# Designing a minibinder for a Bacteroidota 3-keto-disaccharide hydrolase domain

How does a small helical protein hold a surface made largely of loops, where oily side chains lie among charged groups and exposed backbone? It must shield the nonpolar parts from water without leaving polar atoms unpaired. This is the problem posed by our site on a 3-keto-disaccharide hydrolase domain-containing protein from Bacteroidota. All structures and binding effects here are computed, not measured.

Target sequence: MRTFFVFLLPALFTLTVKGQQFRTYDLAALAGQQKLEVFNRTVSSFSEGGQTGIRFSEAPLDGIAWLTGESFSDGIIEVDIKGRDMLQRSFTGIAFHGKDDQHYDAVYFRPFNFRAADSIRRIHAVQYISHPIYTWKLLRDSLNGQFEKAVIPPPEASGWFHVRIEIRYPDVKVFVNGSSTPSLQVKQFSNRRSGKIGLWVGDNSDGYFSNLRIQRAGT

Starting binder: MSEKDKEDLKYFEFFKKKMEEAKEKGLSLPEFIIKLEEEFGAETVKKFFEVNKKFAGGNAILKYFPNL

Co-folded model of the target and the binder:
């Protein structure tokens, strides 16, 4: 009876330091309460086909919906995203460690590339950026193949897919549809270790987001 | 070679030495870039990528940072 006391205490402390519980964010409610700080888009709630969440309007340039009053440093971000199989019309993801609408890191997807017949397109399916300097173009031109990858296994381009982003500064790992292997693993180019967190869409893209949950690390 | 090209080549040689120093110290590319921006500013970082592409071509930076 006395011996399991010694074995359990150190392991329990180690396990409990790993992180907080997930918080679920009701995106539809946040949009209806105007508790999203929206840049360059109209954001509205939707409820269809058993999914409830938010929809971004389509417009030129990037768009962001920041979680009002929220910050994020290290932890896990999970969200469901609905893509479109329309070339150059579906760029959807997460912005994090944001200072403002112009200074942030992001991970985003190009669903029209998930299952493209062209193998070159398929390796441009998940992308890391650090706005404003480290754009997809600079990273592709100067560091080809290092900050964008195929998503494996590839989701359907016109359906919902599940995203898990694990961040422990400077490390970023991206997992899709419960895969145990990251589709993307990079180190951030930013010295921002914390900041705003939100949902992101690219040039001429709409976007659908549901089931946002965030677990923050306990440091 | 134009005067702009001569100036850009001086930047390239300066950055090449900086990358050699960073490699010897075992810095990752992000660590190097963050330090470069802190010391010289964002415009210098843009110039770094510009002149490396111009004189060494795409992915040449990875020779100094093979593990990123």
């Amino acid at each position: 009876m006395r011996t399991f006391f010694v074995f359990l205490l150190p392991a329990l402390f180690t396990l409990t330091v790993k992180g907080q519980q997930f918080r679920t964010y009701d995106l539809a409610a946040l949009a209806g309460q105007q508790k999203l700080e929206v840049f360059n888009r109209t954001v509205s709630s939707f409820s269809e086909g058993g999914q409830t969440g938010i929809r971004f309007s389509e417009a030129p340039l990037d768009g962001i919906a920041w979680l009002t009053g929220e910050s994020f440093s290290d932890g896990i971000i999970e969200v469901d995203i609905k893509g479109r199989d329309m070339l150059q019309r579906s760029f959807t993801g997460i912005a994090f460690h944001g200072k403002d609408d112009q200074h942030y890191d992001a991970v985003y997807f190009r669903p029209f590339n998930f299952r493209a017949a062209d193998s070159i397109r398929r390796i441009h399916a998940v992308q890391y950026i650090s706005h404003p300097i480290y754009t997809w173009k600079l990273l592709r031109d100067s560091l080809n193949g290092q900050f964008e990858k195929a998503v494996i296994p590839p989701p359907e381009a016109s359906g919902w897919f599940h995203v898990r982003i694990e961040i422990r500064y400077p490390d970023v790992k991206v997992f899709v549809n419960g895969s145990s292997t990251p589709s993307l693993q990079v180190k951030q180019f930013s010295n921002r270790r914390s900041g705003k967190i939100g949902l992101w869409v690219g040039d001429n893209s709409d976007g659908y987001f549901s089931n946002l949950r965030i677990q923050r690390a306990g440091t | 070679m134009s005067e702009k090209d001569k100036e850009d080549l001086k930047y390239f040689e300066f950055f090449k030495k900086k990358m050699e120093e960073a490699k010897e110290k075992g810095l990752s590319l992000p660590e190097f870039i963050i330090k470069l921006e802190e010391e010289f500013g964002a415009e210098t970082v843009k110039k770094f990528f510009e002149v490396n592409k111009k004189f060494a071509g795409g992915n040449a930076i990875l020779k100094y940072f093979p593990n990123l």

The binder has 68 residues, so any higher residue number belongs to the target. Each mutant is made from, and compared with, the best design so far.

## 1. p.Leu29Ala

Leu29, in binder helix 2, rests against target Leu143 and Phe189. For the p.Leu29Ala variant, the predicted strength of binding shrinks sharply, so leucine stays. Alanine hardly reaches either partner, and binder Asn59 loses its backbone hydrogen bond to Ser142. The shorter side chain probably leaves a hydrophobic gap.

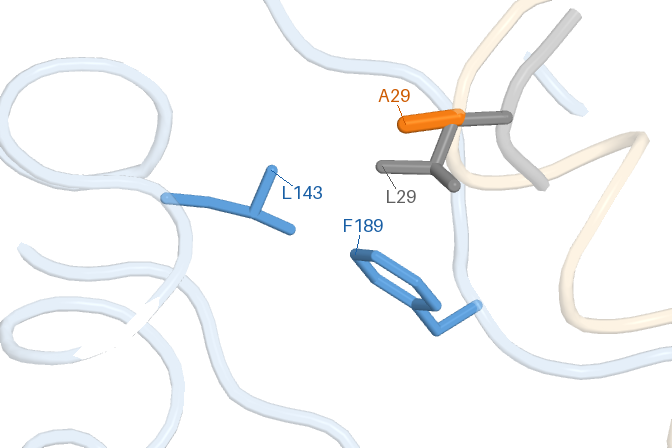
Binder p.Leu29Ala beside target Leu143 and Phe189, with the old side chain gray, the new one orange and target residues blue. These views use one predicted model apiece and draw its polar contacts as dashes; the discussion ignores those that don't recur across predictions.

## 2. p.Lys46Ile and p.Gly58Ser

Lys46 in helix 3 lies against target Ile133, while loop residue Gly58 grazes Asp141 and Ser142. The pair is flagged for a predicted affinity gain, and both replacements are carried forward.

Ile46 only brushes Ile133, but Ser58 hydrogen-bonds to the backbone of Asp141, Ser142 and Asn144. Binder Ile33 also gains contact with Phe189, and Phe49 with Leu143. A small hydroxyl group pairing with exposed backbone is a plausible cause, although neither replacement is tested alone.

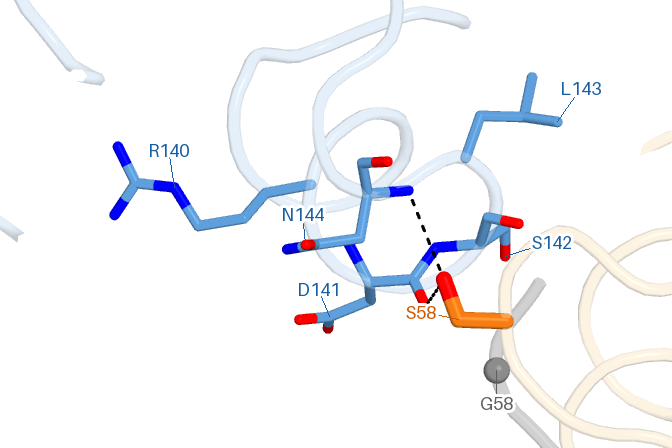
Binder p.Gly58Ser beside target Arg140 through Asn144.

## 3. p.Leu29Ile

Leu29, which touches target Leu143 and Phe189, becomes its isomer. The modelled grip of the p.Leu29Ile variant loosens greatly, and the replacement is dropped. Isoleucine keeps both partners, yet Ser58 loses its bonds to Ser142 and Asn144. Branching closer to the backbone may shift how the binder sits, suggesting that hydrophobicity alone is insufficient.

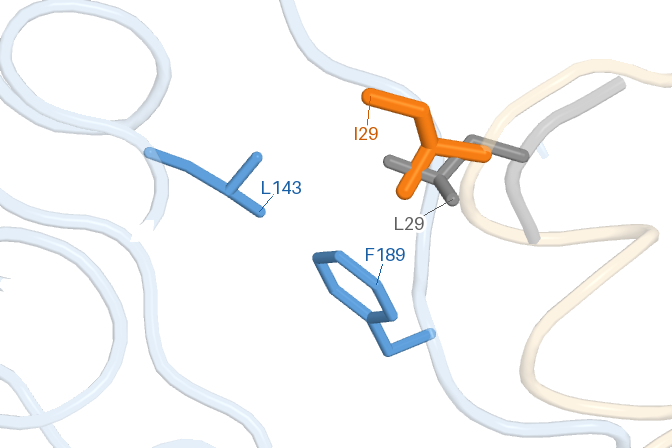
Binder p.Leu29Ile with target Leu143 and Phe189.

## 4. p.Asn67Tyr

Asn67, in the binder's tail, has only faint contact with target Lys187. In silico, the variant's affinity is on par with the best design so far, which stands. Tyrosine finds no lasting partner, so its ring presumably adds little to the interface.

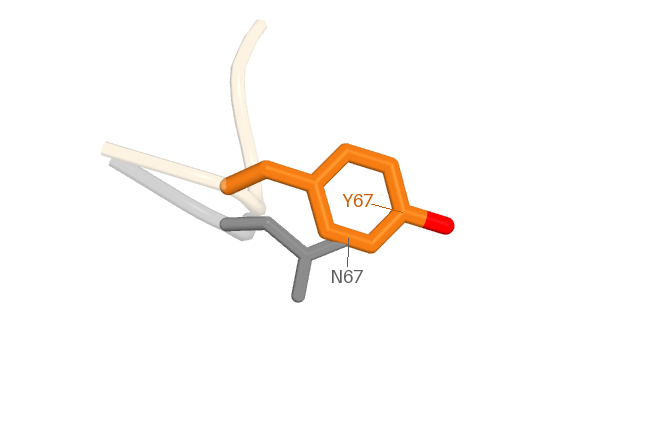
Binder p.Asn67Tyr, with no target residue near enough to draw.

## 5. p.Ile46Val

Ile46 just reaches target Ile133. Introduced into this binder, p.Ile46Val is predicted to be neutral for binding, and isoleucine remains. Valine makes the same glancing contact, so the missing carbon probably contributes little.

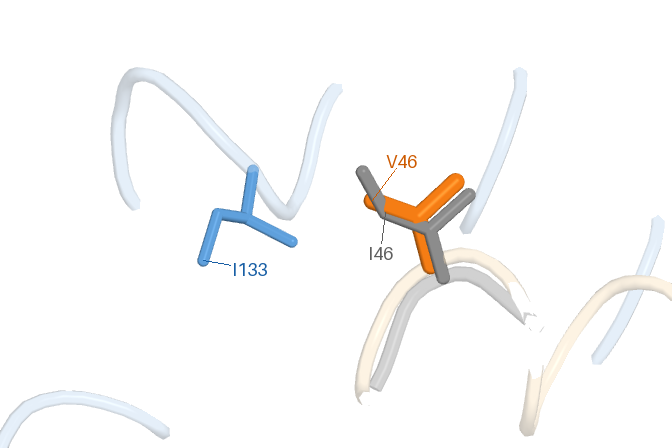
Binder p.Ile46Val near target Ile133.

## 6. p.Leu29Arg and p.Leu68Gln

Leu29 meets target Leu143 and Phe189, while the terminal Leu68 leans on Gln146 and Phe147. The binder with both replacements is predicted to underperform the best design so far by a wide margin, and neither is kept.

Arg29 hydrogen-bonds to the Lys187 backbone and retains Phe189 but leaves Leu143. Gln68 trades its packing for a bond to the Gln185 backbone. These bonds apparently cannot repay the lost nonpolar contact, though the cost cannot be divided between the replacements.

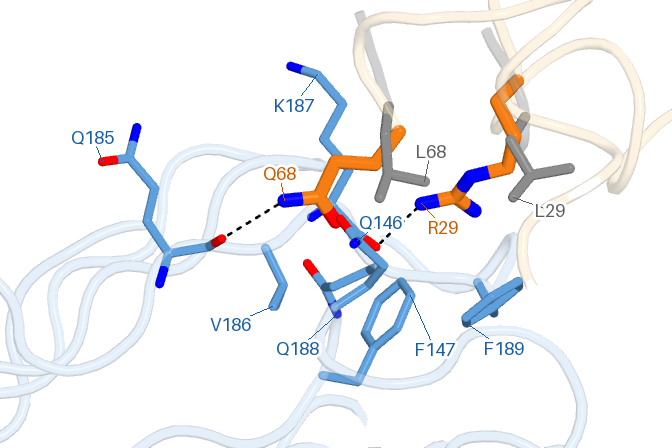
Binder p.Leu29Arg and p.Leu68Gln with target Gln146, Phe147 and Gln185 through Phe189.

## 7. p.Leu29Phe and p.Ile46Val

Leu29 spans target Leu143 and Phe189, and Ile46 skims Ile133. For this variant, the computed strength of binding shrinks, so the pair is set aside. Phe29 holds only Phe189, Val46 has no steady contact, and binder Leu62 loses Leu143. Because p.Ile46Val alone is neutral, the likely cause is a ring that fits poorly in leucine's place.

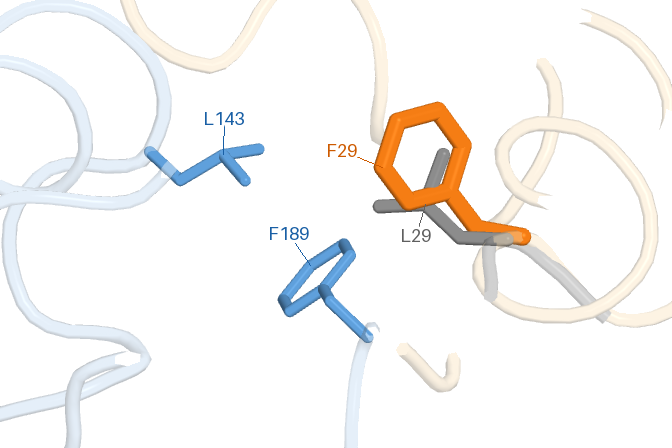
Binder p.Leu29Phe with target Leu143 and Phe189.

## 8. p.Ile34Leu

Ile34, in helix 2, lies along target Phe189, Ser190 and Asn191. The prediction flags an affinity loss, so isoleucine stays. Leucine keeps Ser190 and Asn191, but both it and binder Ile33 lose Phe189. Moving the branch point seems to uncover part of that aromatic residue.

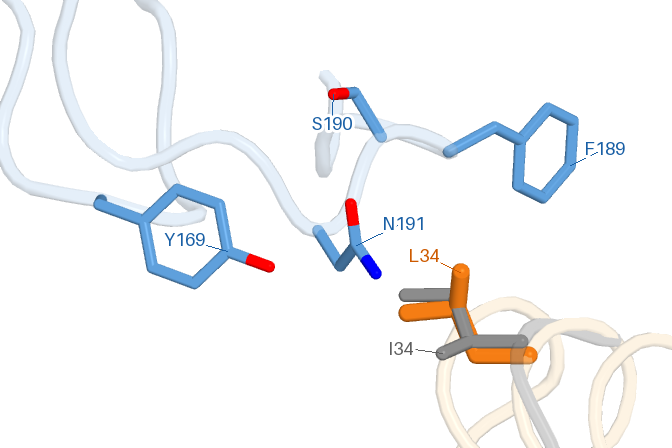
Binder p.Ile34Leu among target Tyr169, Phe189, Ser190 and Asn191.

## 9. p.Pro30Glu

Pro30, in helix 2, sits against target Gln188 and Phe189. The predicted grip of the p.Pro30Glu variant loosens, and proline is retained. Glutamate touches Lys187 and Phe189 but forms no salt bridge with the lysine. Exchanging a rigid ring for a flexible, unpaired charge may be the cost.

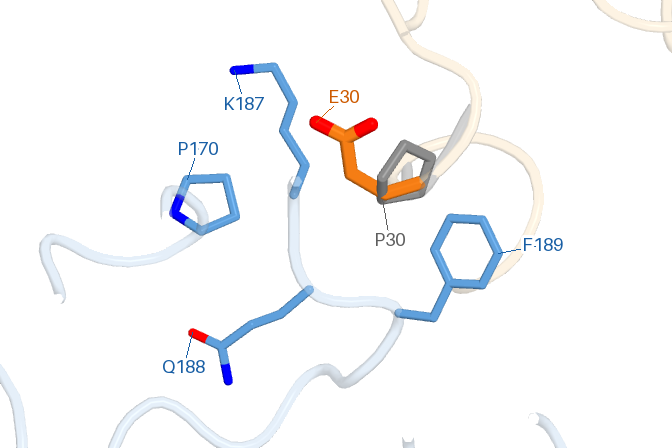
Binder p.Pro30Glu near target Pro170, Lys187, Gln188 and Phe189.

## 10. p.Glu38Gln and p.Phe49Leu

Glu38 in helix 2 grazes target Asn191, while Phe49 in helix 3 contacts Tyr134, Leu138, Ser142 and Leu143. In silico, affinity is level with the best design so far, and neither replacement is adopted.

Gln38 remains marginal. Leu49 loses Leu143 but keeps the other partners and adds a backbone hydrogen bond to Ser142. Elsewhere, Ile46 settles onto Ile133, while Lys53 loses its salt bridge to Asp141. Gains and losses may cancel.

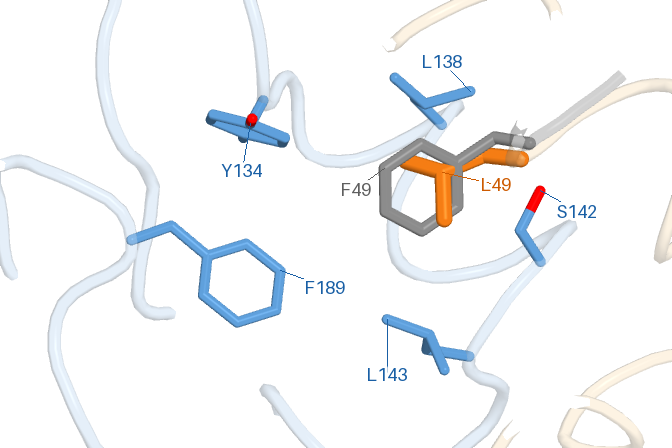
Binder p.Phe49Leu with target Tyr134, Leu138, Ser142, Leu143 and Phe189.

## 11. p.Pro30Val and p.Leu62Thr

Pro30 touches target Gln188 and Phe189, and Leu62 in helix 4 covers Leu143 and Gln146. Introduced together, the replacements are a predicted setback for binding and are discarded. Val30 keeps only Phe189, Thr62 scarcely reaches Leu143, and Phe49 loses Leu143 too. Thinner packing around that target leucine could explain the result, as could the loss of proline.

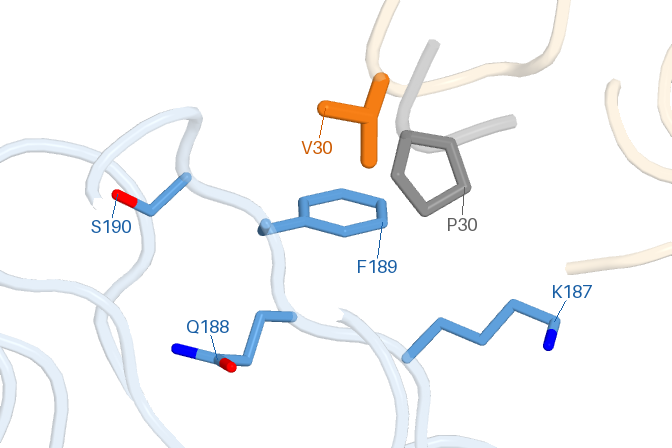
Binder p.Pro30Val beside target Lys187 through Ser190.

## 12. p.Val45Asn

Val45, in helix 3, rests on target Tyr134. The binder with p.Val45Asn is expected to match the best design so far, so valine remains. Asparagine hydrogen-bonds to Tyr134. Tyrosine offers both a ring and a hydroxyl, which may let a polar contact substitute for a nonpolar one.

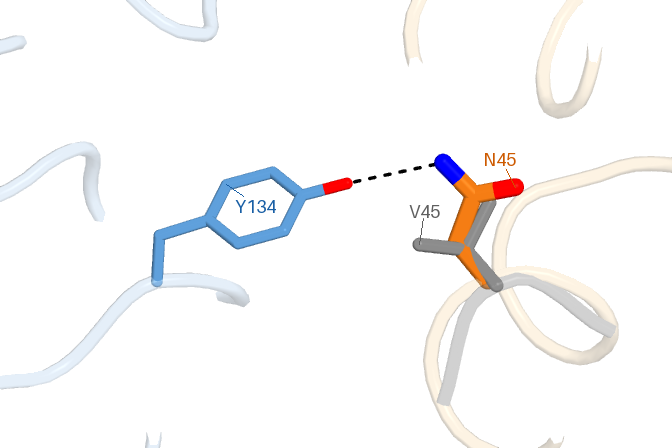
Binder p.Val45Asn beside target Tyr134.

## 13. p.Ile33Gly

Ile33, in helix 2, contacts target Tyr134 and Phe189. For the p.Ile33Gly variant, the predicted strength of binding grows, and it becomes the best design so far.

Glycine hardly meets Tyr134, but binder Glu37 and Val45 now reach Ile133, and Glu38 hydrogen-bonds to Asn191. Although glycine usually destabilizes helices, removing bulk here may let neighboring residues settle against the target.

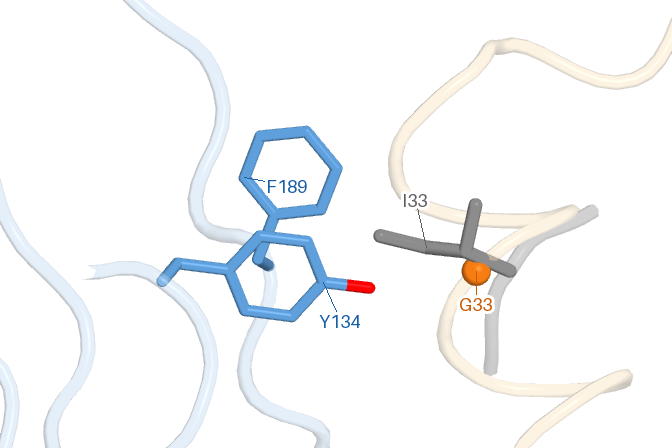
Binder p.Ile33Gly with target Tyr134 and Phe189.

## 14. p.Leu29Trp and p.Phe49Val

Leu29 touches target Leu143 and Phe189, while Phe49 meets Tyr134, Leu138, Ser142 and Leu143. The pair is flagged for a large predicted affinity loss and is rejected. Trp29 contacts Tyr134 and Phe189, Val49 keeps only Leu138, and Ile34 loses Phe189. Crowding at one position and a gap at the other are both plausible causes.

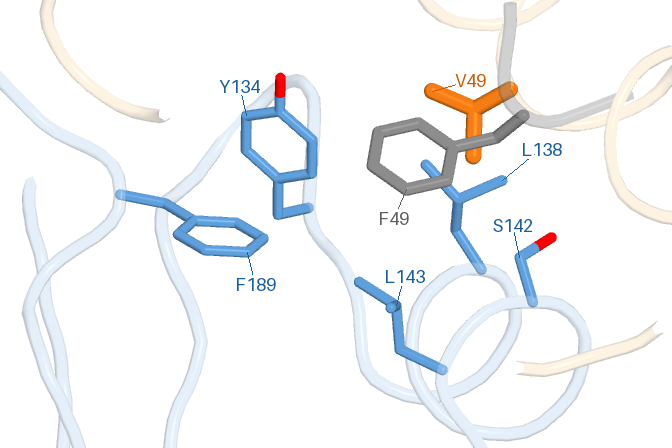
Binder p.Phe49Val with target Tyr134, Leu138, Ser142, Leu143 and Phe189.

## 15. p.Glu37Gln and p.Leu62Phe

Glu37 in helix 2 leans on target Ile133, and Leu62 on Leu143 and Gln146. The modelled grip of this variant loosens greatly, so neither replacement is kept. Gln37 nearly leaves Ile133, and Val45 loses it, although Phe62 adds Asn144 to the old partners. The larger ring may tilt the binder away from Ile133, but the glutamine could also be responsible.

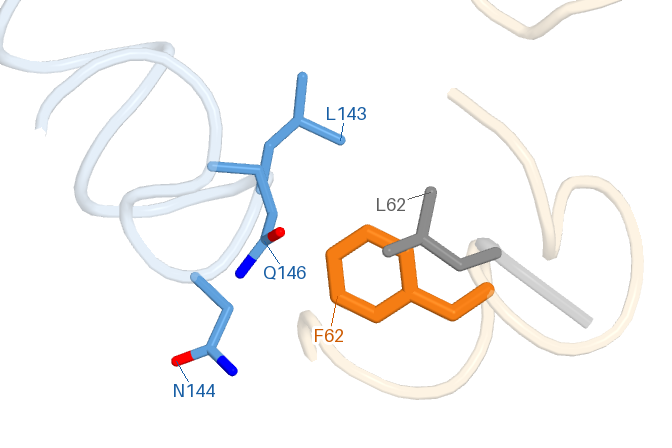
Binder p.Leu62Phe with target Leu143, Asn144 and Gln146.

## What this target wants

The best design overall is mutant 13, carrying p.Ile33Gly, p.Lys46Ile and p.Gly58Ser. It is predicted to bind far better than the start, and its interface is modelled with confidence.

Final binder: MSEKDKEDLKYFEFFKKKMEEAKEKGLSLPEFGIKLEEEFGAETVIKFFEVNKKFAGSNAILKYFPNL

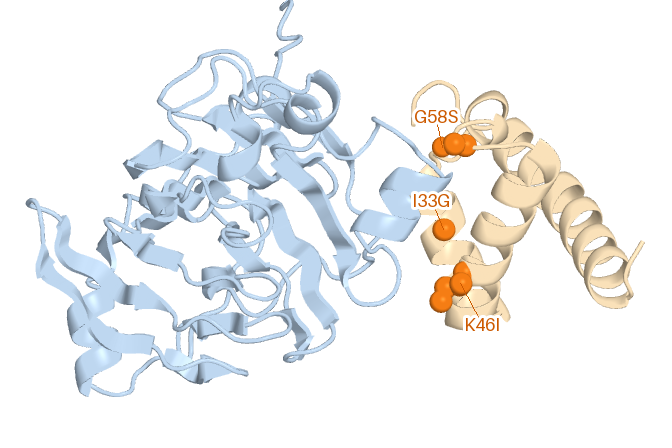
The final complex, with the target pale blue, the binder pale orange and side chains that differ from the start as orange spheres.

The predictions favor closely fitted nonpolar side chains around target Leu143 and Phe189: binder Leu29 above all, with Pro30, Ile34 and probably Leu62. Phe49 and Leu68 extend this packing, though both are changed only in pairs. Around this center, the favored design has Ser58 and Asn59 bonding to the target's backbone, and glycine at position 33, which appears to make room for contacts with Ile133 and Asn191. Binder positions 45, 46 and 67 tolerate the single replacements tried.

The predictions argue against resizing or rebranching Leu29, rebranching Ile34, replacing Pro30, and trading central hydrophobic contacts for polar ones. At this site, even an isomer can be a poor substitute.